Scientist: Which surface of mouse mitochondrial acyl carrier protein does this 92-residue minibinder cover?

The target sequence is: SDAPPLTLDGIKDRVLYVLKLYDKIDPEKLSVNSHFMKDLGLDSLDQVEIIMAMEDEFGFEIPDIDAEKLMCPQEIVDYIADKKDVYE

The starting binder is: MSRRERFYRRLRELVRAFQELGPDDRERIREFLERERDVIREFAESSEEFRELLREYDEVIENYDSEEIRENVYEIARNLIERAVELFRALQ

In silico complex, binder last:
């Protein structure tokens, strides 16, 4: 059956959901603009793990040259929206 | 395939393999470090930073049964992988 259309709000909700499952993230510090390293205290391996969790959630691979630039939830949202042609 | 693309594919495999390790599974952690050391050795021939990382892998593996390593091996392995990620991303 048909799933509802993917939206920017839907992408954001799913990105935040995945991040809330990551045990090293304090959910009280998590916002769409929280920098993974500067604000949430994560390191580069944590960031790789987060990107891999996003690939699993959204069903496509993110090349490392792109992935290394995604350092807050909003940047991940924007990247997924662009790759999925979501504008609204 | 470039060195960066090759390491990216290997990096994903290594991170997934590490995620399957339990903190108490010392034999699997040792085997994982030995395999990752072989990958690091490939890059150490042409990179001083990877050569230094290789020496740290060797030190951990040579002293694997020491009290210091035994008590903290999961975190030590994690930190070695994290440093490998940083060095990988600094390559061009």
């Amino acid at each position: 059956s048909d799933a509802p259309p993917l939206t920017l709000d839907g992408i954001k909700d799913r990105v935040l959901y995945v991040l809330k499952l990551y045990d090293k993230i304090d959910p009280e510090k998590l916002s769409v603009n929280s920098h993974f390293m500067k604000d949430l205290g994560l390191d580069s391996l944590d960031q790789v793990e987060i990107i891999m969790a996003m690939e699993d959630e959204f069903g496509f691979e993110i090349p490392d040259i792109d992935a290394e630039k995604l350092m807050c939830p909003q940047e991940i949202v924007d990247y997924i929206a662009d790759k999925k042609d979501v504008y609204e | 395939m470039s060195r960066r693309e090759r390491f990216y594919r290997r990096l994903r495999e290594l991170v997934r393999a590490f995620q399957e390790l339990g903190p108490d599974d010392r034999e699997r952690i040792r085997e994982f470090l030995e395999r990752e050391r072989d990958v690091i050795r490939e890059f150490a021939e042409s990179s001083e930073e990877f050569r230094e990382l290789l020496r740290e892998y060797d030190e951990v593996i040579e002293n694997y049964d020491s009290e210091e390593i035994r008590e903290n091996v999961y975190e030590i392995a994690r930190n070695l992988i994290e440093r490998a990620v940083e060095l990988f991303r600094a390559l061009q």

Colleague: A mostly helical, acidic surface running from target Asp43 to Glu68, with hydrophobic Leu45, Val48 and Met52 among the charges. Binder helices 1 and 4 lie against it. Everything said here about structures and binding comes from computational prediction, not measurement.

Scientist: On helix 4, binder Val85 touches target Ser44, while binder Arg89 engages target Gln47, Asp64 and Glu68. Should V85Y+R89N bind worse than the start?

Colleague: Yes, far worse in the prediction, so the start remains our baseline. Neither new residue keeps a steady contact, the binder shifts, and its Arg4 loses two salt bridges. Either mutation could be responsible.

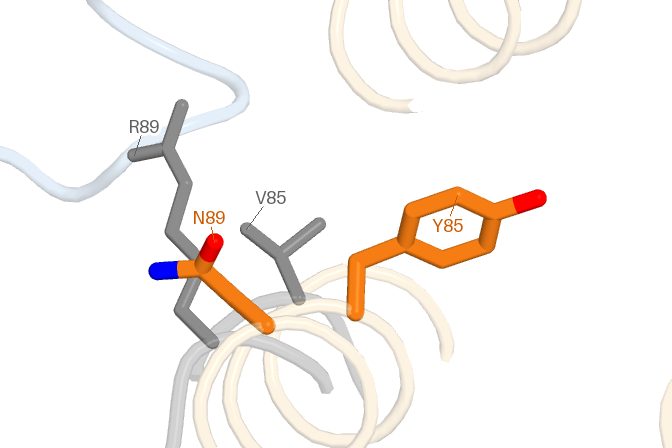
V85Y+R89N, with the old binder laid onto the new pose, old side chains gray and new ones orange; target residues, blue in close-ups, are too distant to appear here. Throughout, dashed lines are the polar contacts of just the one model drawn; the text counts only contacts that most of the models share.

Scientist: On helix 1, binder Tyr8 rests against target Asp64, and binder Arg12 touches target Met52 and pairs with Glu55 and Glu61. Is binding better after Y8K+R12V?

Colleague: No, it is predicted to be far worse, with no reliable placement of the binder. Losing arginine's two salt bridges is a plausible cause, though the mutations aren't separated.

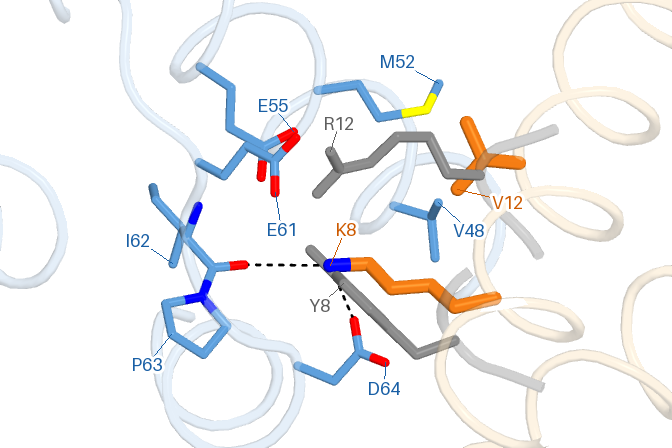
Y8K+R12V with target Met52, Glu55, Glu61 and Asp64.

Scientist: Binder Glu82 sits against target Leu45 and the like-charged Asp43, and binder Val85 against target Ser44. True or false: with E82N+V85I, the binder no longer binds as well.

Colleague: False; it is predicted to bind better and becomes the baseline. Binder Asn82 hydrogen-bonds to the backbone of target Ser44 and Leu45, and binder Ile85 reaches target Leu45 and Val48 as well as Ser44. Less repulsion or fuller hydrophobic packing could explain it.

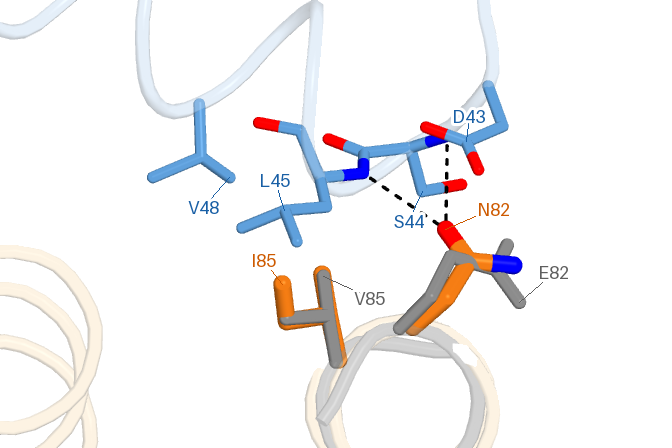
E82N+V85I with target Asp43, Ser44, Leu45 and Val48.

Scientist: Binder Tyr64 lies in a loop, without steady target contact. What does Y64L do?

Colleague: It strengthens predicted binding and is carried forward. The leucine makes no lasting contact either. Binder Glu5 gains contacts with target Pro63 and the Asp64 backbone, but nothing directly explains the improvement.

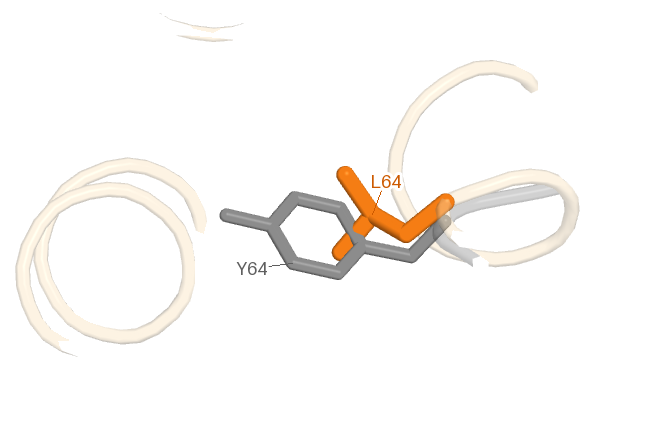
Y64L, with no target residue near enough to draw.

Scientist: Binder Gln19, on helix 1, hydrogen-bonds to target Glu49. True or false: Q19E would favor binding.

Colleague: False; it is expected to disfavor binding strongly, and no dependable pose emerges. Glutamate probably replaces a hydrogen-bond donor with a charge that repels target Glu49.

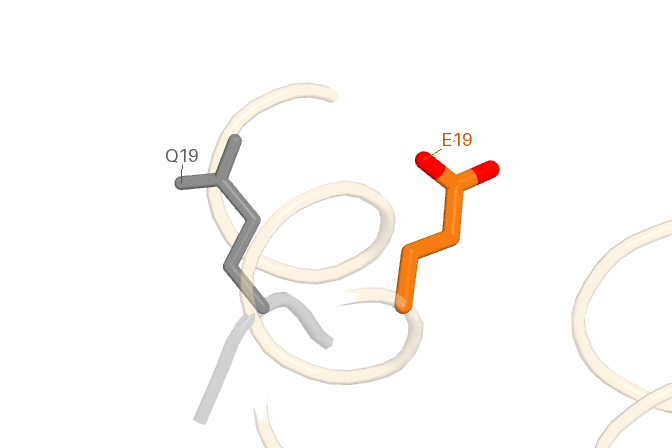
Q19E, with the old binder laid onto the new pose and no target residue near enough to draw.

Scientist: Binder Tyr8 touches target Asp64, while binder Phe43, on helix 2, has no steady partner. Is Y8A+F43Y a favorable change?

Colleague: Neutral, as modelled, so it isn't kept. Binder Ala8 only grazes target Asp64, and binder Tyr43 stays off the interface. The ring at position 8 appears dispensable.

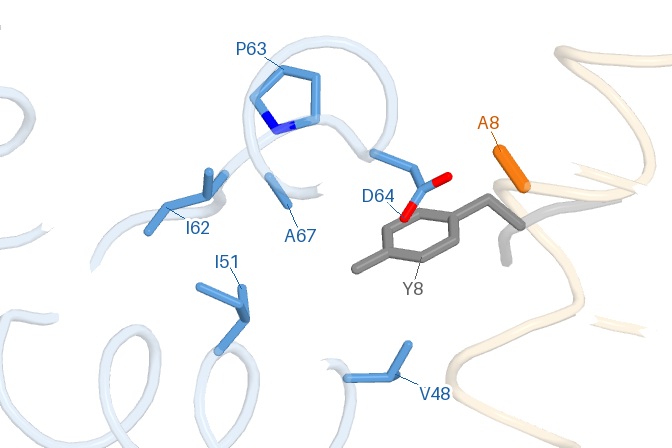
Y8A with target Val48, Ile62, Pro63 and Asp64.

Scientist: Binder Asn82 hydrogen-bonds to the backbone of target Ser44 and Leu45. Should the N82L variant bind worse than the baseline?

Colleague: No, the prediction is about the same, and asparagine stays. Leucine lies against target Asp43, Ser44 and Leu45 without those bonds, so either they contribute little or packing compensates.

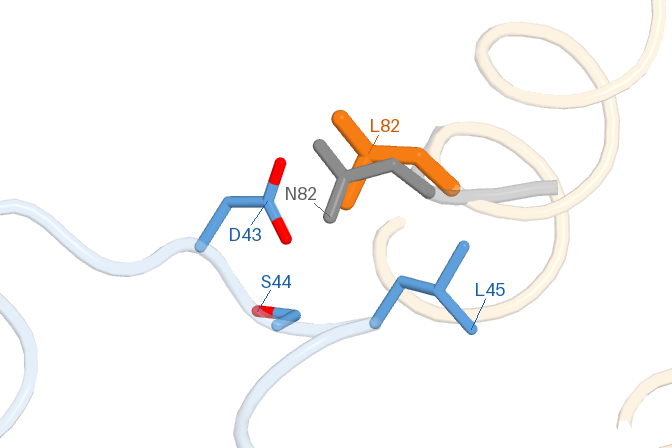
N82L with target Asp43, Ser44 and Leu45.

Scientist: N82E+R89E replaces that same asparagine and binder Arg89, the salt-bridge partner of target Asp64. Is binding better, or not?

Colleague: Not. It is computed to be far worse, with no trustworthy pose. Both new acids would face acidic parts of the target, so repulsion is a likely reason.

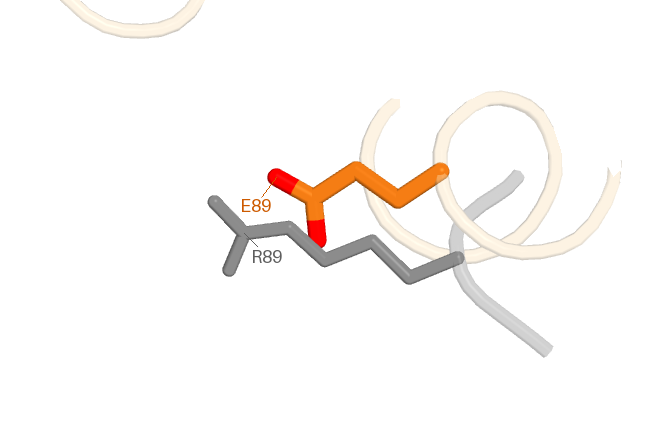
R89E, with the old binder laid onto the new pose and no target residue near enough to draw.

Scientist: Binder Gln19 bonds to target Glu49, and binder Arg78, on helix 4, pairs with target Asp43 and Asp46. True or false: Q19N+R78W no longer binds as well as the baseline.

Colleague: True, it is predicted to bind far less well. The shorter Asn19 hardly reaches target Glu49. The tryptophan packs broadly and hydrogen-bonds to target Asp43, but forms no salt bridges. Extra packing apparently cannot replace the lost polar contacts.

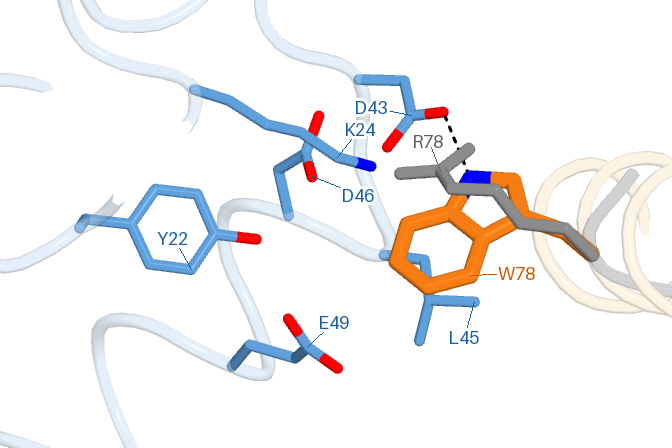
R78W with target Asp43, Leu45, Asp46 and Glu49.

Scientist: Returning to binder Tyr8, beside target Asp64, what does Y8R do?

Colleague: Nothing notable; predicted binding holds steady, and tyrosine stays. Binder Arg8 forms salt bridges with target Asp64 and Glu68, while binder Arg4 loses those same bridges. It looks like an exchange with no net gain.

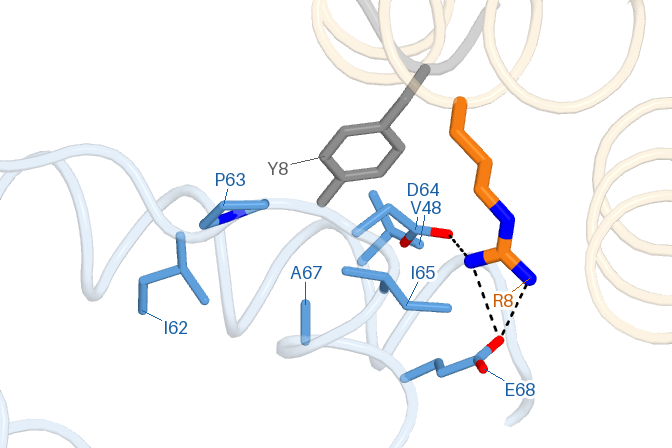
Y8R with target Val48, Asp64, Ile65 and Glu68.

Scientist: Binder Asn82 touches target Asp43 and bonds to the neighboring backbone. True or false: N82E alone would favor binding.

Colleague: False; modelled binding is essentially unaffected, and the baseline stands. Glutamate loses the backbone bonds and sits near target Asp43, yet is tolerated. That suggests V85I drives the gain in E82N+V85I, and R89E the loss in N82E+R89E.

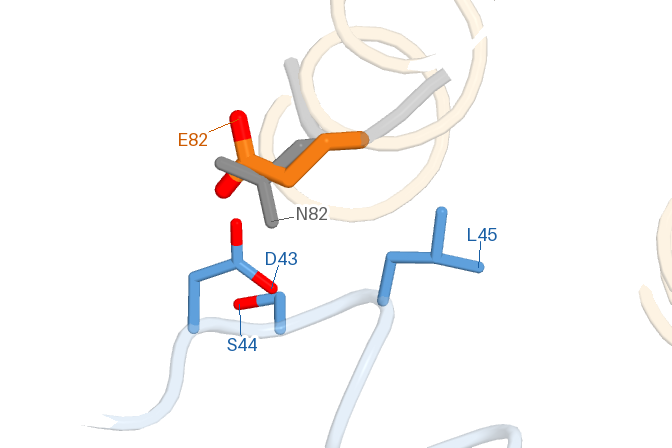
N82E with target Asp43, Ser44 and Leu45.

Scientist: On helix 4, binder Phe88 grazes target Asp64, and binder Arg89 engages target Gln47, Asp64 and Glu68. Is F88I+R89K favorable?

Colleague: No, strongly unfavorable in the prediction. The pose shifts, the isoleucine has no steady partner, and the lysine touches only target Glu68. Charge alone may not replace arginine's reach and hydrogen bonding, although F88I could contribute.

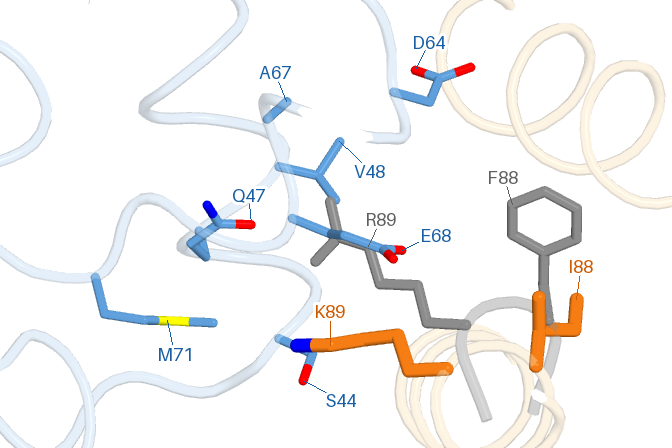
F88I+R89K with target Gln47, Asp64 and Glu68.

Scientist: Binder Tyr8 meets target Asp64, and binder Gln19 meets target Glu49. Should Y8A+Q19E bind worse than the baseline?

Colleague: Yes, it is expected to be far worse, with no convincing placement. Q19E does this alone, and Y8A is tolerated alongside F43Y, so the glutamate is the likely cause.

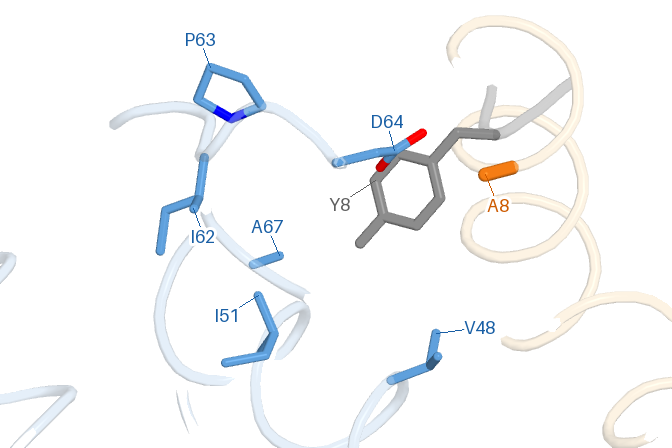
Y8A with target Val48, Ile62, Pro63 and Asp64.

Scientist: Binder Val15, on helix 1, nestles among target Leu45, Glu49 and Met52, while binder Tyr8 touches target Asp64. Is binding better after Y8I+V15Y?

Colleague: No, predicted binding is far worse. The isoleucine still touches target Asp64. Binder Tyr15 loses target Met52 and hydrogen-bonds to target Glu49, while binder Gln19 loses its own bond there. Since position 8 tolerates other changes, tyrosine is probably too bulky at 15.

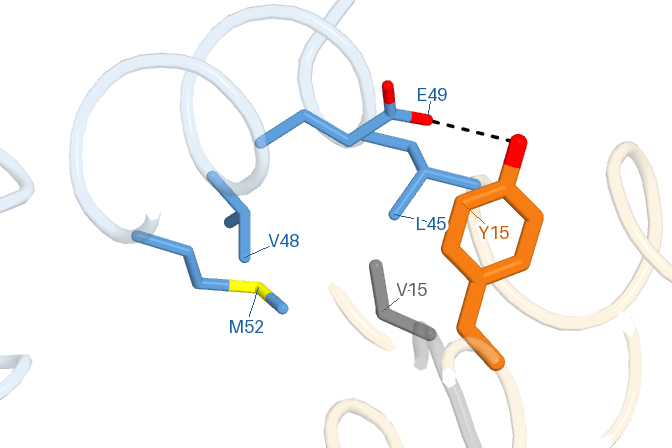
V15Y with target Leu45, Val48, Glu49 and Met52.

Scientist: On helix 4, binder Glu71 has no steady contact, and binder Ile81 touches target Leu45. True or false: E71R+I81L no longer binds as well.

Colleague: False; it is predicted to bind slightly better and becomes the baseline. Binder Leu81 still touches target Leu45, and binder Arg71 has no steady partner. A better fit or a more positive charge might help, but the contacts don't settle it.

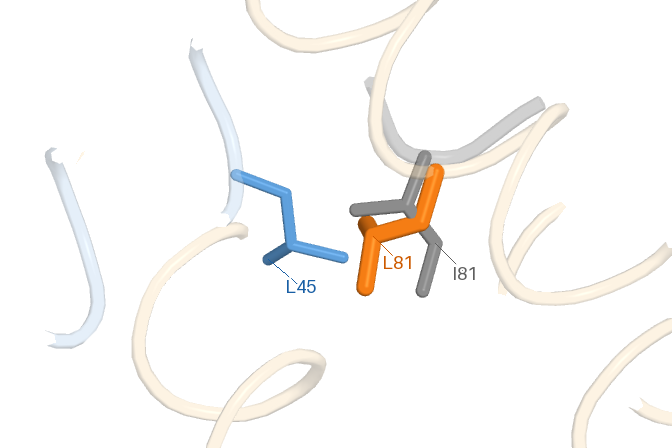
I81L with target Leu45.

Scientist: Binder Asn82 lies against target Asp43 and Leu45, while binder Leu87, on the same helix, is off the interface. What does N82S+L87I do?

Colleague: It weakens predicted binding. Serine keeps the backbone bonds and adds a hydrogen bond to target Asp43, but loses the packing; the isoleucine makes no steady contact. Serine may be too small, or L87I may disturb the binder's helix.

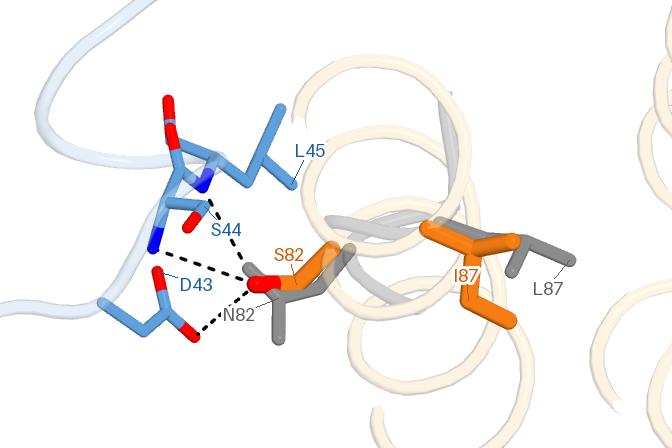
N82S+L87I with target Asp43, Ser44 and Leu45.

Scientist: Binder Ile85 covers target Leu45 and Val48, a turn from the backbone bonds made by binder Asn82. True or false: N82R+I85L would favor binding.

Colleague: False; the prediction strongly disfavors it. Arginine gains a salt bridge to target Asp43 but loses the backbone bonds. Binder Leu85 and Val15 both lose target Leu45, and binder Gln19 loses its hydrogen bond. Disturbed packing probably outweighs the new charge pair, with neither mutation isolated.

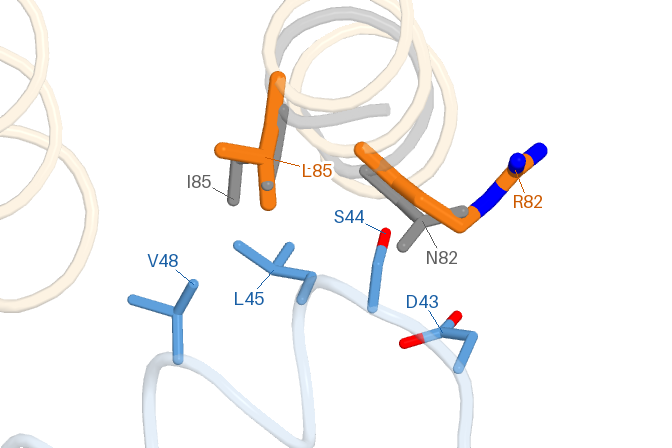
N82R+I85L with target Asp43, Ser44, Leu45 and Val48.

Scientist: Binder Tyr8 now touches target Val48 and Asp64, and binder Gln19 bonds to target Glu49. Is Y8S+Q19R favorable?

Colleague: Neutral in the prediction, so it isn't kept. Serine scarcely reaches target Asp64, while arginine forms a salt bridge with target Glu49. Position 19 seems to accept a long hydrogen-bond donor, charged or not.

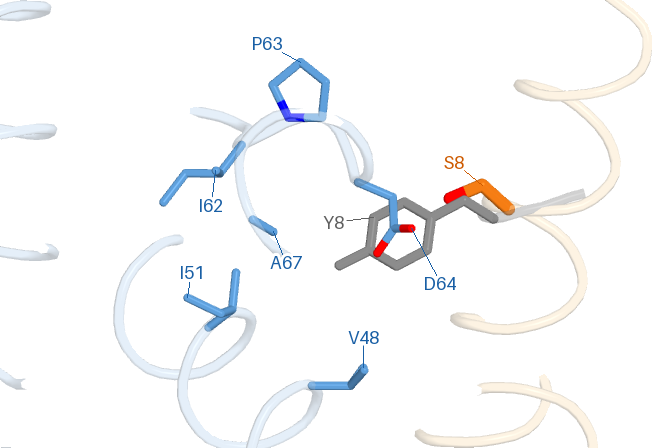
Y8S with target Val48, Ile62, Pro63 and Asp64.

Scientist: Binder Arg78 pairs with target Asp43 and Asp46, and binder Phe88 rests on target Asp64. Should R78H+F88H bind worse than the baseline?

Colleague: Yes, it is computed to be worse. The histidines hydrogen-bond to target Asp43 and Asp64 respectively, but both salt bridges from position 78 disappear. Mostly uncharged histidine is probably a poor substitute there, though F88H may share the cost.

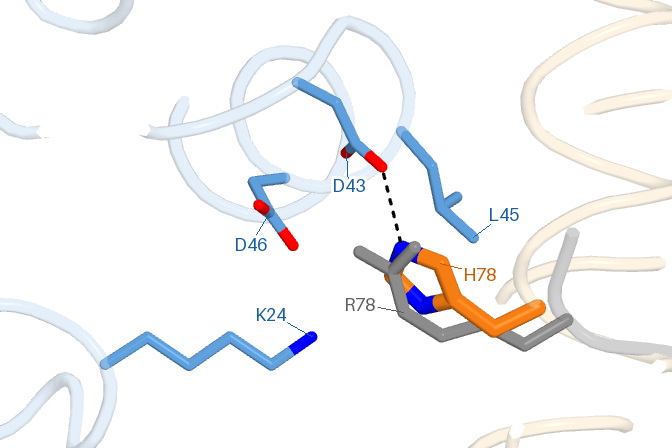
R78H with target Lys24, Asp43, Leu45 and Asp46.

Scientist: Which design comes out best overall?

Colleague: The one carrying Y64L+E71R+I81L+E82N+V85I. It is predicted to bind far better than the start, with a confidently modelled interface.

Its sequence is: MSRRERFYRRLRELVRAFQELGPDDRERIREFLERERDVIREFAESSEEFRELLREYDEVIENLDSEEIRRNVYEIARNLLNRAIELFRALQ

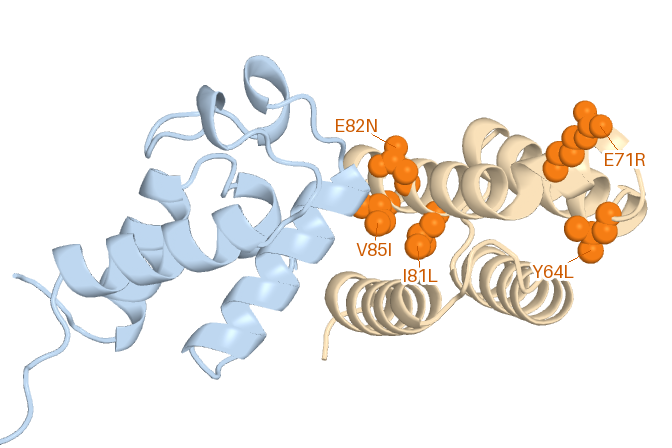
The whole final complex, with the target pale blue, the binder pale orange and side chains that differ from the start as orange spheres.

Scientist: So what does this target want from a binder?

Colleague: The predictions favor aliphatic side chains over the hydrophobic patch, surrounded by arginines that meet the acids. Binder Val15, Leu81 and Ile85 together cover target Leu45, Val48 and Met52. Around them, binder Arg12 pairs with target Glu55 and Glu61, binder Arg78 with target Asp43 and Asp46, and binder Arg89 with target Asp64. Every variant replacing one of those arginines fares worse, though each includes a second mutation. Binder Arg4, Arg9 and Arg16 add salt bridges whose importance is untested.

Binder position 19 favors a long donor, glutamine or arginine, facing target Glu49. Position 8 is permissive, position 82 accepts asparagine, leucine or glutamate, and loop position 64 favors leucine over tyrosine for unclear reasons. The predictions argue against acids at binder positions 19 and 89, a bulky ring at 15, and gaining a new contact at the expense of established salt bridges or the packing around target Leu45.